Client: How does an antibody grip a largely helical surface where acidic side chains sit among arginines? My target is a DUF4286 domain-containing protein from Planctomycetota.

Target sequence: MGIDGLHLDPGDDRHRNTKCRIRRLMTYRYTVRAFFEHEGVADEWVRWLQEGHCREVLDGGARSAEILEIEDVENGFEVRYDFPDKAGFERYERTHAPSLREEGLARFPTERGITYERACGCVIHVEG

Starting Fv: VH: QVQLVESGGGVVQPGRSLRLSCAASGFTFSSYNMHWVRQTPDRGLEWVAIISVVRDRQFYADSVKGRFTISRDNYKNTLYLQMNSLRAEDTAVYFCAREGFDKSSPGYFDYWGQGTLVTVSS VL: DIQMTQSPSTLSASVGDRVTITCRASQSISNYLAWYQQKPGKAPKLLIYKASTLHTGVPSRFSGSGSGTEFTLTISGLQPDDFVTYYCLQNFNGRTFGQGTKVEIK

The two are predicted to dock like this:
């Protein structure tokens, strides 16, 4: 089965079309998890995010950035960046991410005892 | 400009306690990681402790862990080192040091106080 | 734990000389090395960070080089005030100083 395009009919949300996907307008979340062997390096990484790097991702098109400490994981952290849509994330990936990624890995290479995990995807539901 | 002034050093017997203070001025104290570093003629410079602005965390050298406590009072712009169960090998000049922030590198000690001497002897 | 070994421990030189001090790390530390100068009875003063970046206000006769495990501090044209002690510091994981190099007048 191939990938179908998204199509929204004005005024009729019951219509399902295999070519119509609405994901292009959904919040697109980019998530980075980092796990540290050294508590001091973890602190440096979180401070680095707070003092500039998160702002630079916002300047690249993210509308929010959140840092959390993962419960029950020693020295585990997650940063979440929400973009207005996937196209916004793709622009970020072309125009900002290469230099920001290079800067981050130069500062926090895995040789400092760091393991990174990255994920991205659409936020398909929010309840509030 | 940036100034750091240590106080509270002195002569104490082994097993006793002493509290050092570091008065800070000329910068926004609450925005900086602060350290204690000590020095002896024969062992040179040795990092002792950090108090981080991130999550109010403190880390210690193994040689002092469990005996020393670093703390800060951001209202008074003062850094502290509580030293308990002092040993002869803790004899040193103790410096407070400010960690400079550079986005492209780990922090370095850009300003130091002039030090306060702690002598632990019977 | 990362160990830092400086050489030489003591170096004799004359005003105007070019001298080199070496610091070796027990593992790669990228360029996360700083050099400090300390005059007797005074606190250390930052000269160089990131292996080769001169701190503000430091004279250009001081330079640093290296990456990985071997680093050098070079002083070109020693001045009278340079006959003091120098320390390297790694800040890759934790913070470890070298044992120091005393530069003495010949």
């Amino acid at each position: 089965m191939g990938i179908d395009g998204l199509h929204l009919d004005p005024g009729d949300d019951r219509h399902r079309n295999t070519k119509c996907r609405i994901r292009r307008l959904m919040t697109y979340r980019y998530t980075v998890r980092a796990f540290f062997e050294h508590e001091g390096v973890a602190d440096e990484w979180v401070r680095w995010l707070q003092e500039g790097h998160c702002r630079e991702v916002l300047d690249g098109g993210a509308r929010s950035a959140e840092i959390l400490e993962i419960e029950d994981v020693e020295n585990g952290f997650e940063v979440r960046y929400d973009f207005p849509d996937k196209a916004g994330f793709e622009r970020y990936e072309r125009t900002h991410a290469p230099s920001l990624r290079e800067e981050g890995l130069a500062r926090f290479p895995t040789e400092r005892g760091i393991t990174y995990e990255r994920a991205c995807g659409c936020v398909i539901h929010v309840e509030g | 400009q940036v100034q750091l002034v240590e106080s509270g050093g002195g002569v104490v017997q082994p097993g006793r306690s002493l509290r050092l203070s570091c008065a800070a001025s000329g910068f926004t104290f609450s925005s900086y990681n602060m350290h204690w570093v000590r020095q002896t003629p024969d062992r040179g410079l040795e990092w002792v402790a950090i108090i981080s602005v991130v999550r109010d965390r403190q880390f210690y050298a193994d040689s002092v862990k469990g005996r020393f406590t670093i703390s800060r009072d951001n209202y008074k712009n003062t850094l502290y080192l509580q030293m308990n169960s002092l040993r002869a090998e803790d004899t040193a000049v103790y410096f407070c040091a400010r960690e400079g922030f550079d986005k492209s590198s780990p922090g370095y000690f850009d300003y130091w106080g002039q030090g306060t001497l702690v002598t632990v002897s019977s | 734990d990362i160990q830092m070994t400086q050489s030489p421990s003591t170096l004799s030189a004359s005003v105007g000389d070019r001298v080199t001090i070496t610091c070796r790390a027990s593992q790669s530390i990228s360029n996360y090395l700083a050099w400090y100068q300390q005059k007797p009875g005074k606190a250390p003063k930052l000269l160089i960070y990131k292996a080769s970046t001169l701190h503000t206000g430091v004279p250009s006769r001081f330079s640093g080089s290296g990456s990985g495990t071997e680093f050098t501090l070079t002083i070109s044209g020693l001045q009278p005030d340079d006959f003091v002690t120098y320390y390297c510091l790694q800040n890759f994981n934790g913070r470890t100083f070298g044992q120091g190099t005393k530069v003495e007048i010949k």

Consultant: It has to suit both charges and repay the cost of stripping water from them. Every structure and outcome here is a prediction, with no affinity measurement behind it. Numbering is sequential along each chain; binder residues carry VH or VL, and the rest are the target's.

Client: VH K103 lies against G52 and forms salt bridges with E56 and E103. Would VH K103P strengthen the grip?

Consultant: No, the predicted grip is far weaker, and no reliable pose emerges. Losing the charge or constraining the loop may unsettle this starting interface.

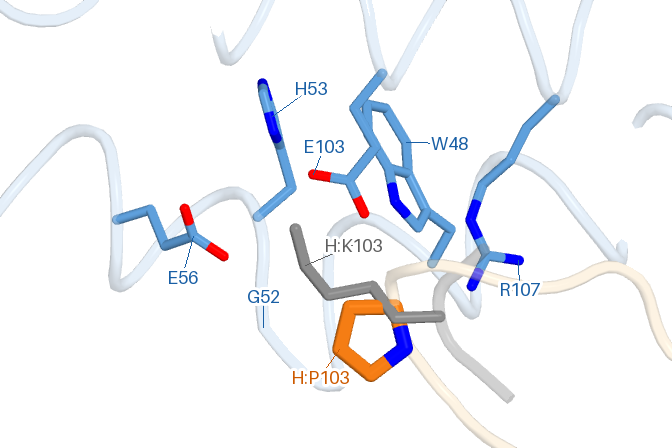
VH K103P near E56 and E103, with the old side chain gray, the new one orange and target residues blue. Dashes in these pictures mark polar contacts in a single prediction; the text goes by what most predictions agree on, which may be fewer bonds.

Client: VH R57 pairs with E39 and E69, and VH F101 rests on E51. Verdict on VH R57G/F101H?

Consultant: Neutral, as modelled. The glycine only grazes D43, while the histidine hydrogen-bonds to R47 and E51. Those bonds may offset the lost salt bridges, or the bridges may matter little.

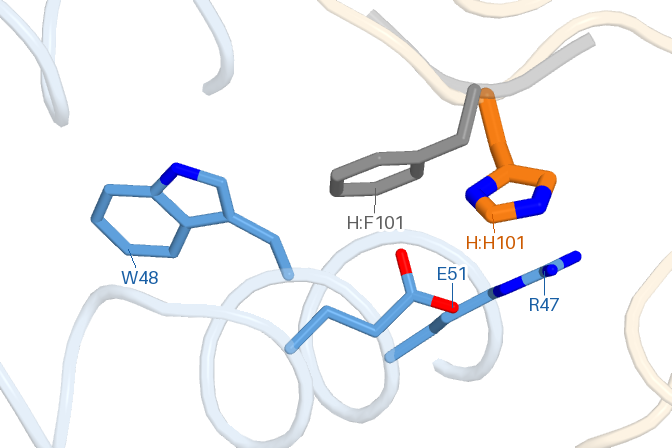
VH F101H beside R47, W48 and E51.

Client: VL N91 and VL F92 make backbone hydrogen bonds with R112, and the ring packs against E111 and R112. Does VL N91L/F92I make the binder stick better?

Consultant: No, predicted binding is much worse, with no dependable pose. The branched side chains may disturb the backbone that holds R112, though either could be responsible.

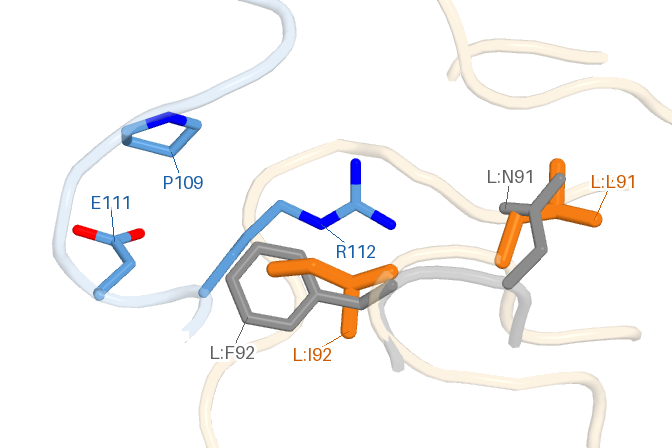
VL N91L/F92I with P109, E111 and R112.

Client: VH N33 hydrogen-bonds to R47. VL Y32 bonds to the backbone of A106 and R107 and lies against R107 and R112. With VH N33G/Y32F, the second mutation being on VL, would binding get stronger?

Consultant: No, it is expected to stay about the same. The glycine loses contact, while VL F32 packs against R107, P109 and R112. New salt bridges, VH E99 to R47 and VL R95 to E44, may compensate for the lost bonds.

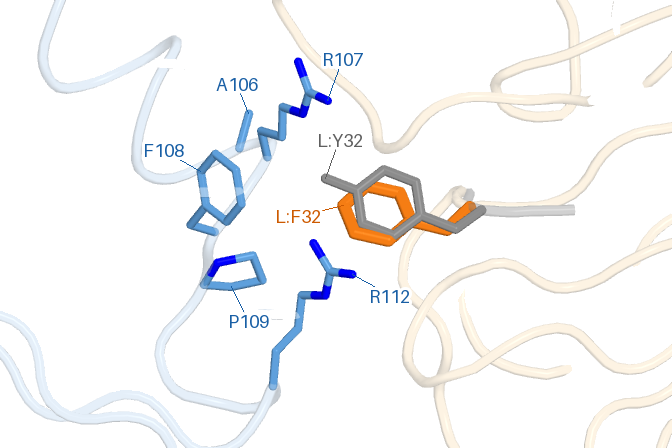
VL Y32F beside A106, R107, P109 and R112.

Client: Back to the lysine that pairs with E56 and E103. Gain, loss or no change from VH K103Y?

Consultant: A predicted loss, without a trustworthy pose. Tyrosine also removes the charge, suggesting that the starting design leans on those salt bridges.

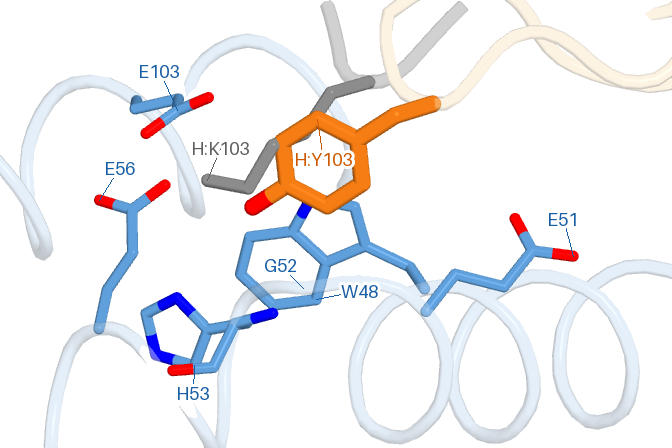
VH K103Y near W48, E56 and E103.

Client: VL N93 rests against H38. Would VL N93E tighten the hold?

Consultant: No, the computed hold weakens, and the pose is uncertain. A carboxylate may be unwelcome so near E111.

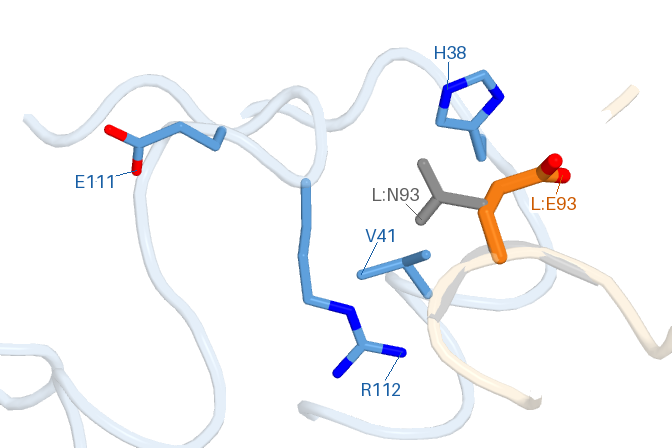
VL N93E with H38, V41 and E111.

Client: VL Y32 still binds the A106 and R107 backbone, and VL N93 touches H38. Verdict on VL Y32F/N93V?

Consultant: Strongly beneficial in the predictions, making this the current lead. VL F32 packs against R107 and R112, VL V93 meets H38, and VH D102 gains a backbone hydrogen bond with R107. Less polar side chains may be cheaper to bury here, but neither mutation is tested alone.

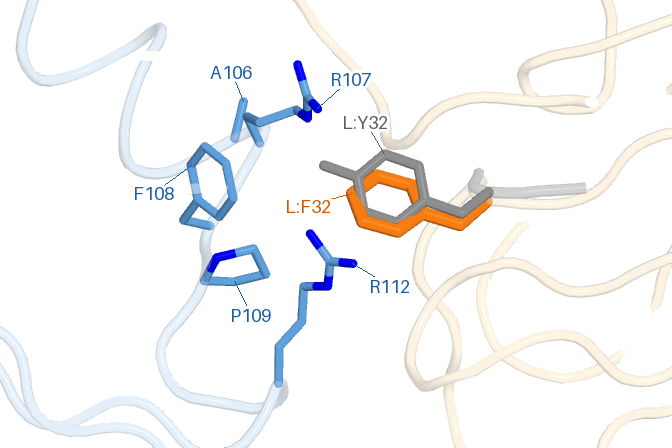
VL Y32F among A106, R107, P109 and R112.

Client: In the current lead, VH K103 has a salt bridge only to E56. Does VH K103Y improve binding now?

Consultant: No, predicted binding stays roughly where it was. Tyrosine lies against W48, G52, H53 and E56, and its backbone bonds to R107 as that of VH S105 lets go. This background seems less dependent on the lysine.

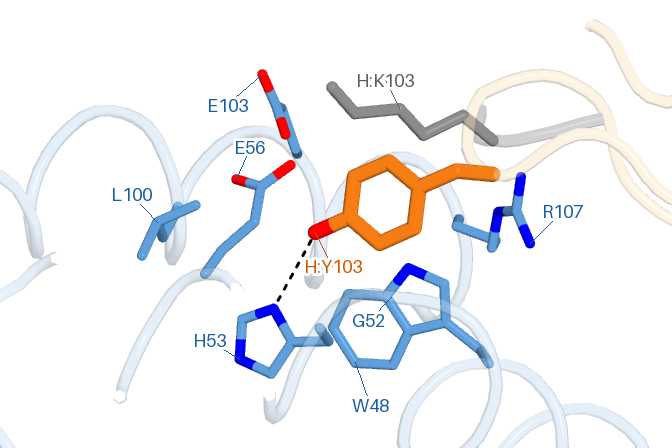
VH K103Y with W48, G52, H53, E56 and R107.

Client: VH S52 hydrogen-bonds to D43. If the binder carried VH S52R, would it bind more strongly?

Consultant: No, it is expected to weaken. Arginine forms a salt bridge with D43 and bonds to the G40 backbone, but VH V54 loses its packing on D43. The extra bulk probably outweighs the charge match.

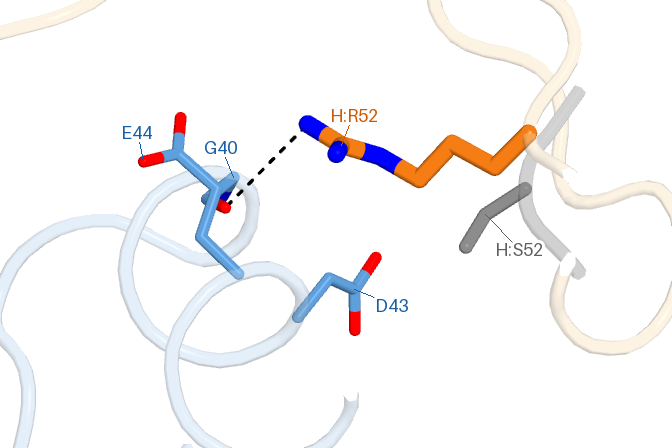
VH S52R beside G40, D43 and E44.

Client: VH S104 just brushes R107. Gain, loss or no change from VH S104Q?

Consultant: No change is predicted. Glutamine only skims E103 and R107, so this position looks peripheral.

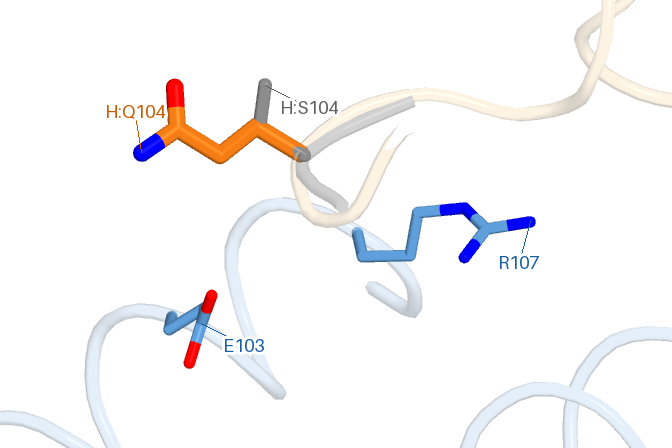
VH S104Q near E103 and R107.

Client: Would VH S52H, replacing the serine bonded to D43, strengthen the grip?

Consultant: No, the modelled grip weakens. Histidine presses against G40 and D43 without the hydrogen bond. Both larger replacements suggest that a small donor fits best.

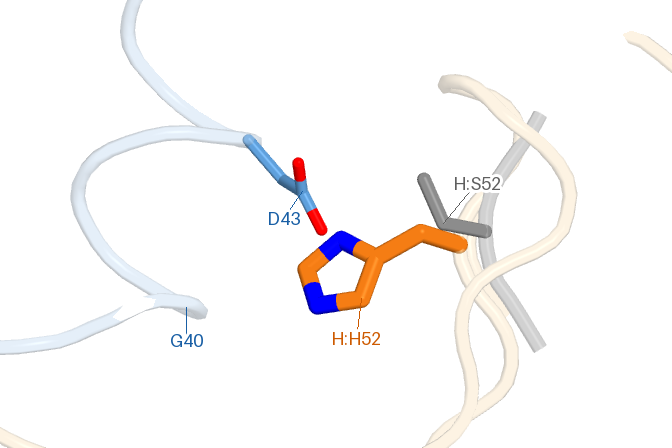
VH S52H with G40 and D43.

Client: VH F101 contacts E51, and VL F92 covers P109, E111 and R112. Verdict on VH F101Y/F92H, the second on VL?

Consultant: Heavily detrimental, by prediction. The tyrosine meets R107 instead. The histidine bonds to the E111 backbone but leaves P109, and VL N91 loses its bond with R112. A poorer fit around that target loop is plausible, though the tyrosine may share the blame.

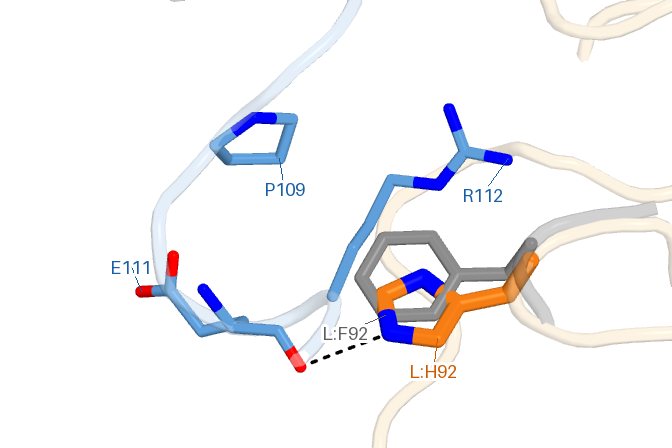
VL F92H beside P109, E111 and R112.

Client: VH V53 packs against R47, and VL F92 still covers that loop. Does VH V53P/F92M, the second on VL, help the binder stick?

Consultant: No, computed binding worsens. Proline scarcely reaches R47, and VH V54 loses D43, V46 and R47. Methionine keeps E111 and R112 but not P109. Lost packing at either spot could explain it.

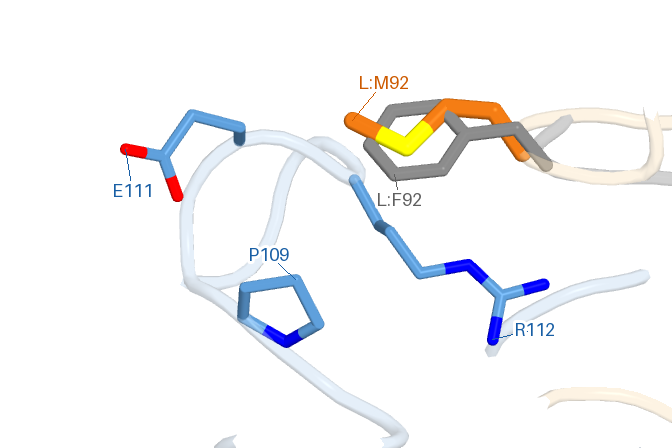
VL F92M with P109, E111 and R112.

Client: VH S31 makes a backbone hydrogen bond with R47, and VH K103 pairs with E56. With VH S31K/K103P, would binding get stronger?

Consultant: No, it is predicted to stay about the same. VH K31 keeps the backbone bond, and the proline's backbone takes over from VH S105 in binding R107. Again the E56 salt bridge seems dispensable in the current lead.

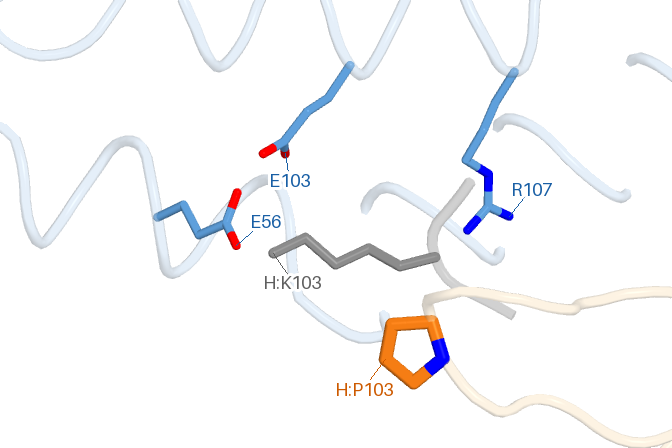
VH K103P near E56, E103 and R107.

Client: VH F59 lies over E39, G40 and D43, and VL R95 grazes E44. Gain, loss or no change from VH F59Y/R95W, the second on VL?

Consultant: No change, as computed. Tyrosine adds a hydrogen bond to D43 but leaves G40, and tryptophan finds no lasting contact. The new bond may merely replace one to water.

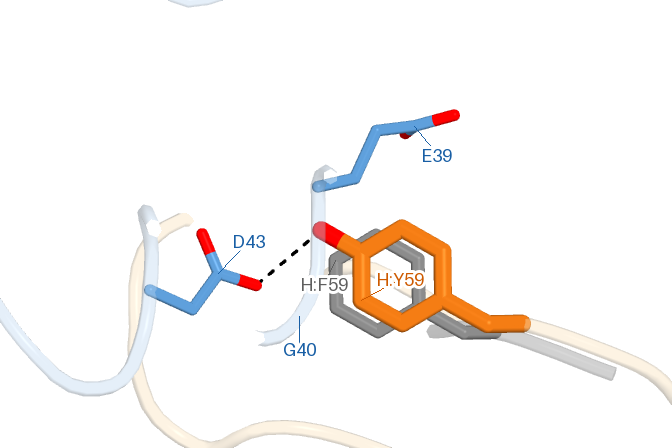
VH F59Y beside E39, G40 and D43.

Client: VH S105 makes a backbone hydrogen bond with R107. Would VH S105T strengthen the hold?

Consultant: Yes, predicted binding improves, and this variant becomes the current lead. Threonine keeps the same bond, so the contacts don't explain the gain. Its branching might steady the loop.

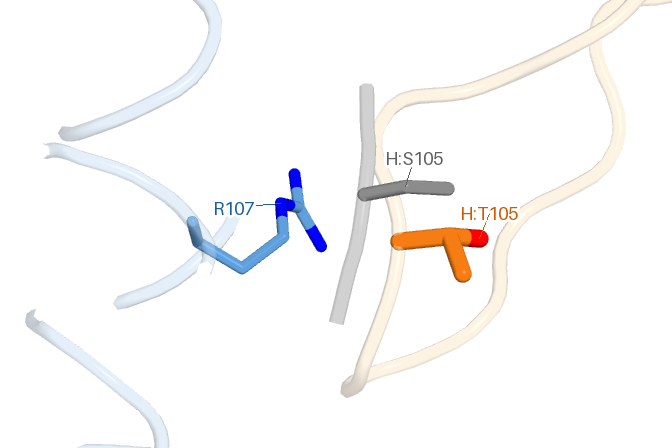
VH S105T next to R107.

Client: VH R57 now only brushes E39 and D43, and VH F101 packs against R47 and E51. Verdict on VH R57K/F101S?

Consultant: Beneficial in the model, so both are kept. Lysine just grazes D43, and serine R47. VH G100 gains a backbone bond with R47 and VH D102 a salt bridge with R107, while VH S31 and VH N33 release R47. Removing the ring may let the loop reseat, but the two mutations aren't separated.

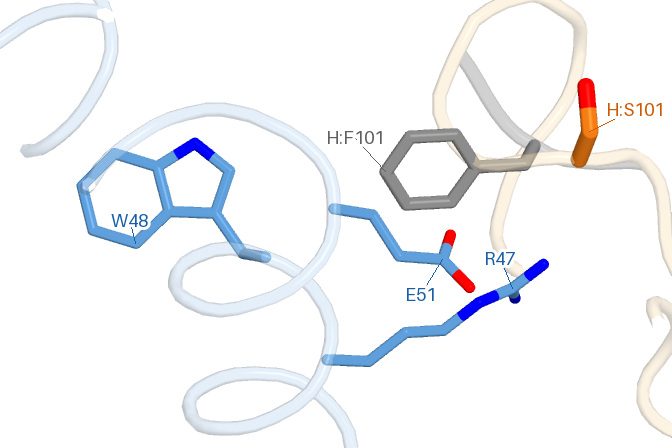
VH F101S with R47, W48 and E51.

Client: Which design comes out best, and what does this target want?

Consultant: That last variant, combining VL Y32F/N93V with VH R57K/F101S/S105T. It is predicted to bind far better than the start, with a confidently modelled interface.

Final sequence: VH: QVQLVESGGGVVQPGRSLRLSCAASGFTFSSYNMHWVRQTPDRGLEWVAIISVVRDKQFYADSVKGRFTISRDNYKNTLYLQMNSLRAEDTAVYFCAREGSDKSTPGYFDYWGQGTLVTVSS VL: DIQMTQSPSTLSASVGDRVTITCRASQSISNFLAWYQQKPGKAPKLLIYKASTLHTGVPSRFSGSGSGTEFTLTISGLQPDDFVTYYCLQNFVGRTFGQGTKVEIK

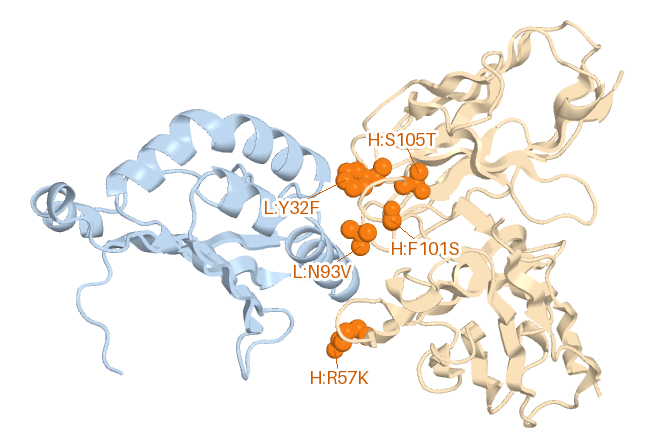
The final complex, with the target pale blue, the binder pale orange and the changed side chains as orange spheres.

Consultant: The predictions favor nonpolar packing on the VL side: phenylalanines at VL 32 and 92 against P109 and R112, valine at VL 93 against H38, and the VL 91 and 92 backbone bonded with R112.

Around D43, V46 and R47, they favor a small donor at VH 52, valines at VH 53 and 54, and an aromatic ring at VH 59. Opposite charges complete the interface, with VH R55 meeting E69, VH E99 meeting R47 and VH D102 meeting R107, although that aspartate also sits near the like-charged E51. Threonine is preferred to serine at VH 105, and serine suits VH 101, at least alongside VH K57.

They argue against bulk at VH 52 and glutamate at VL 93. Replacing VL F92 also fares poorly each time, though always with a second mutation. Extra salt bridges or hydrogen bonds are no guarantee of a predicted gain, and tolerance at VH 103 depends on the rest of the binder.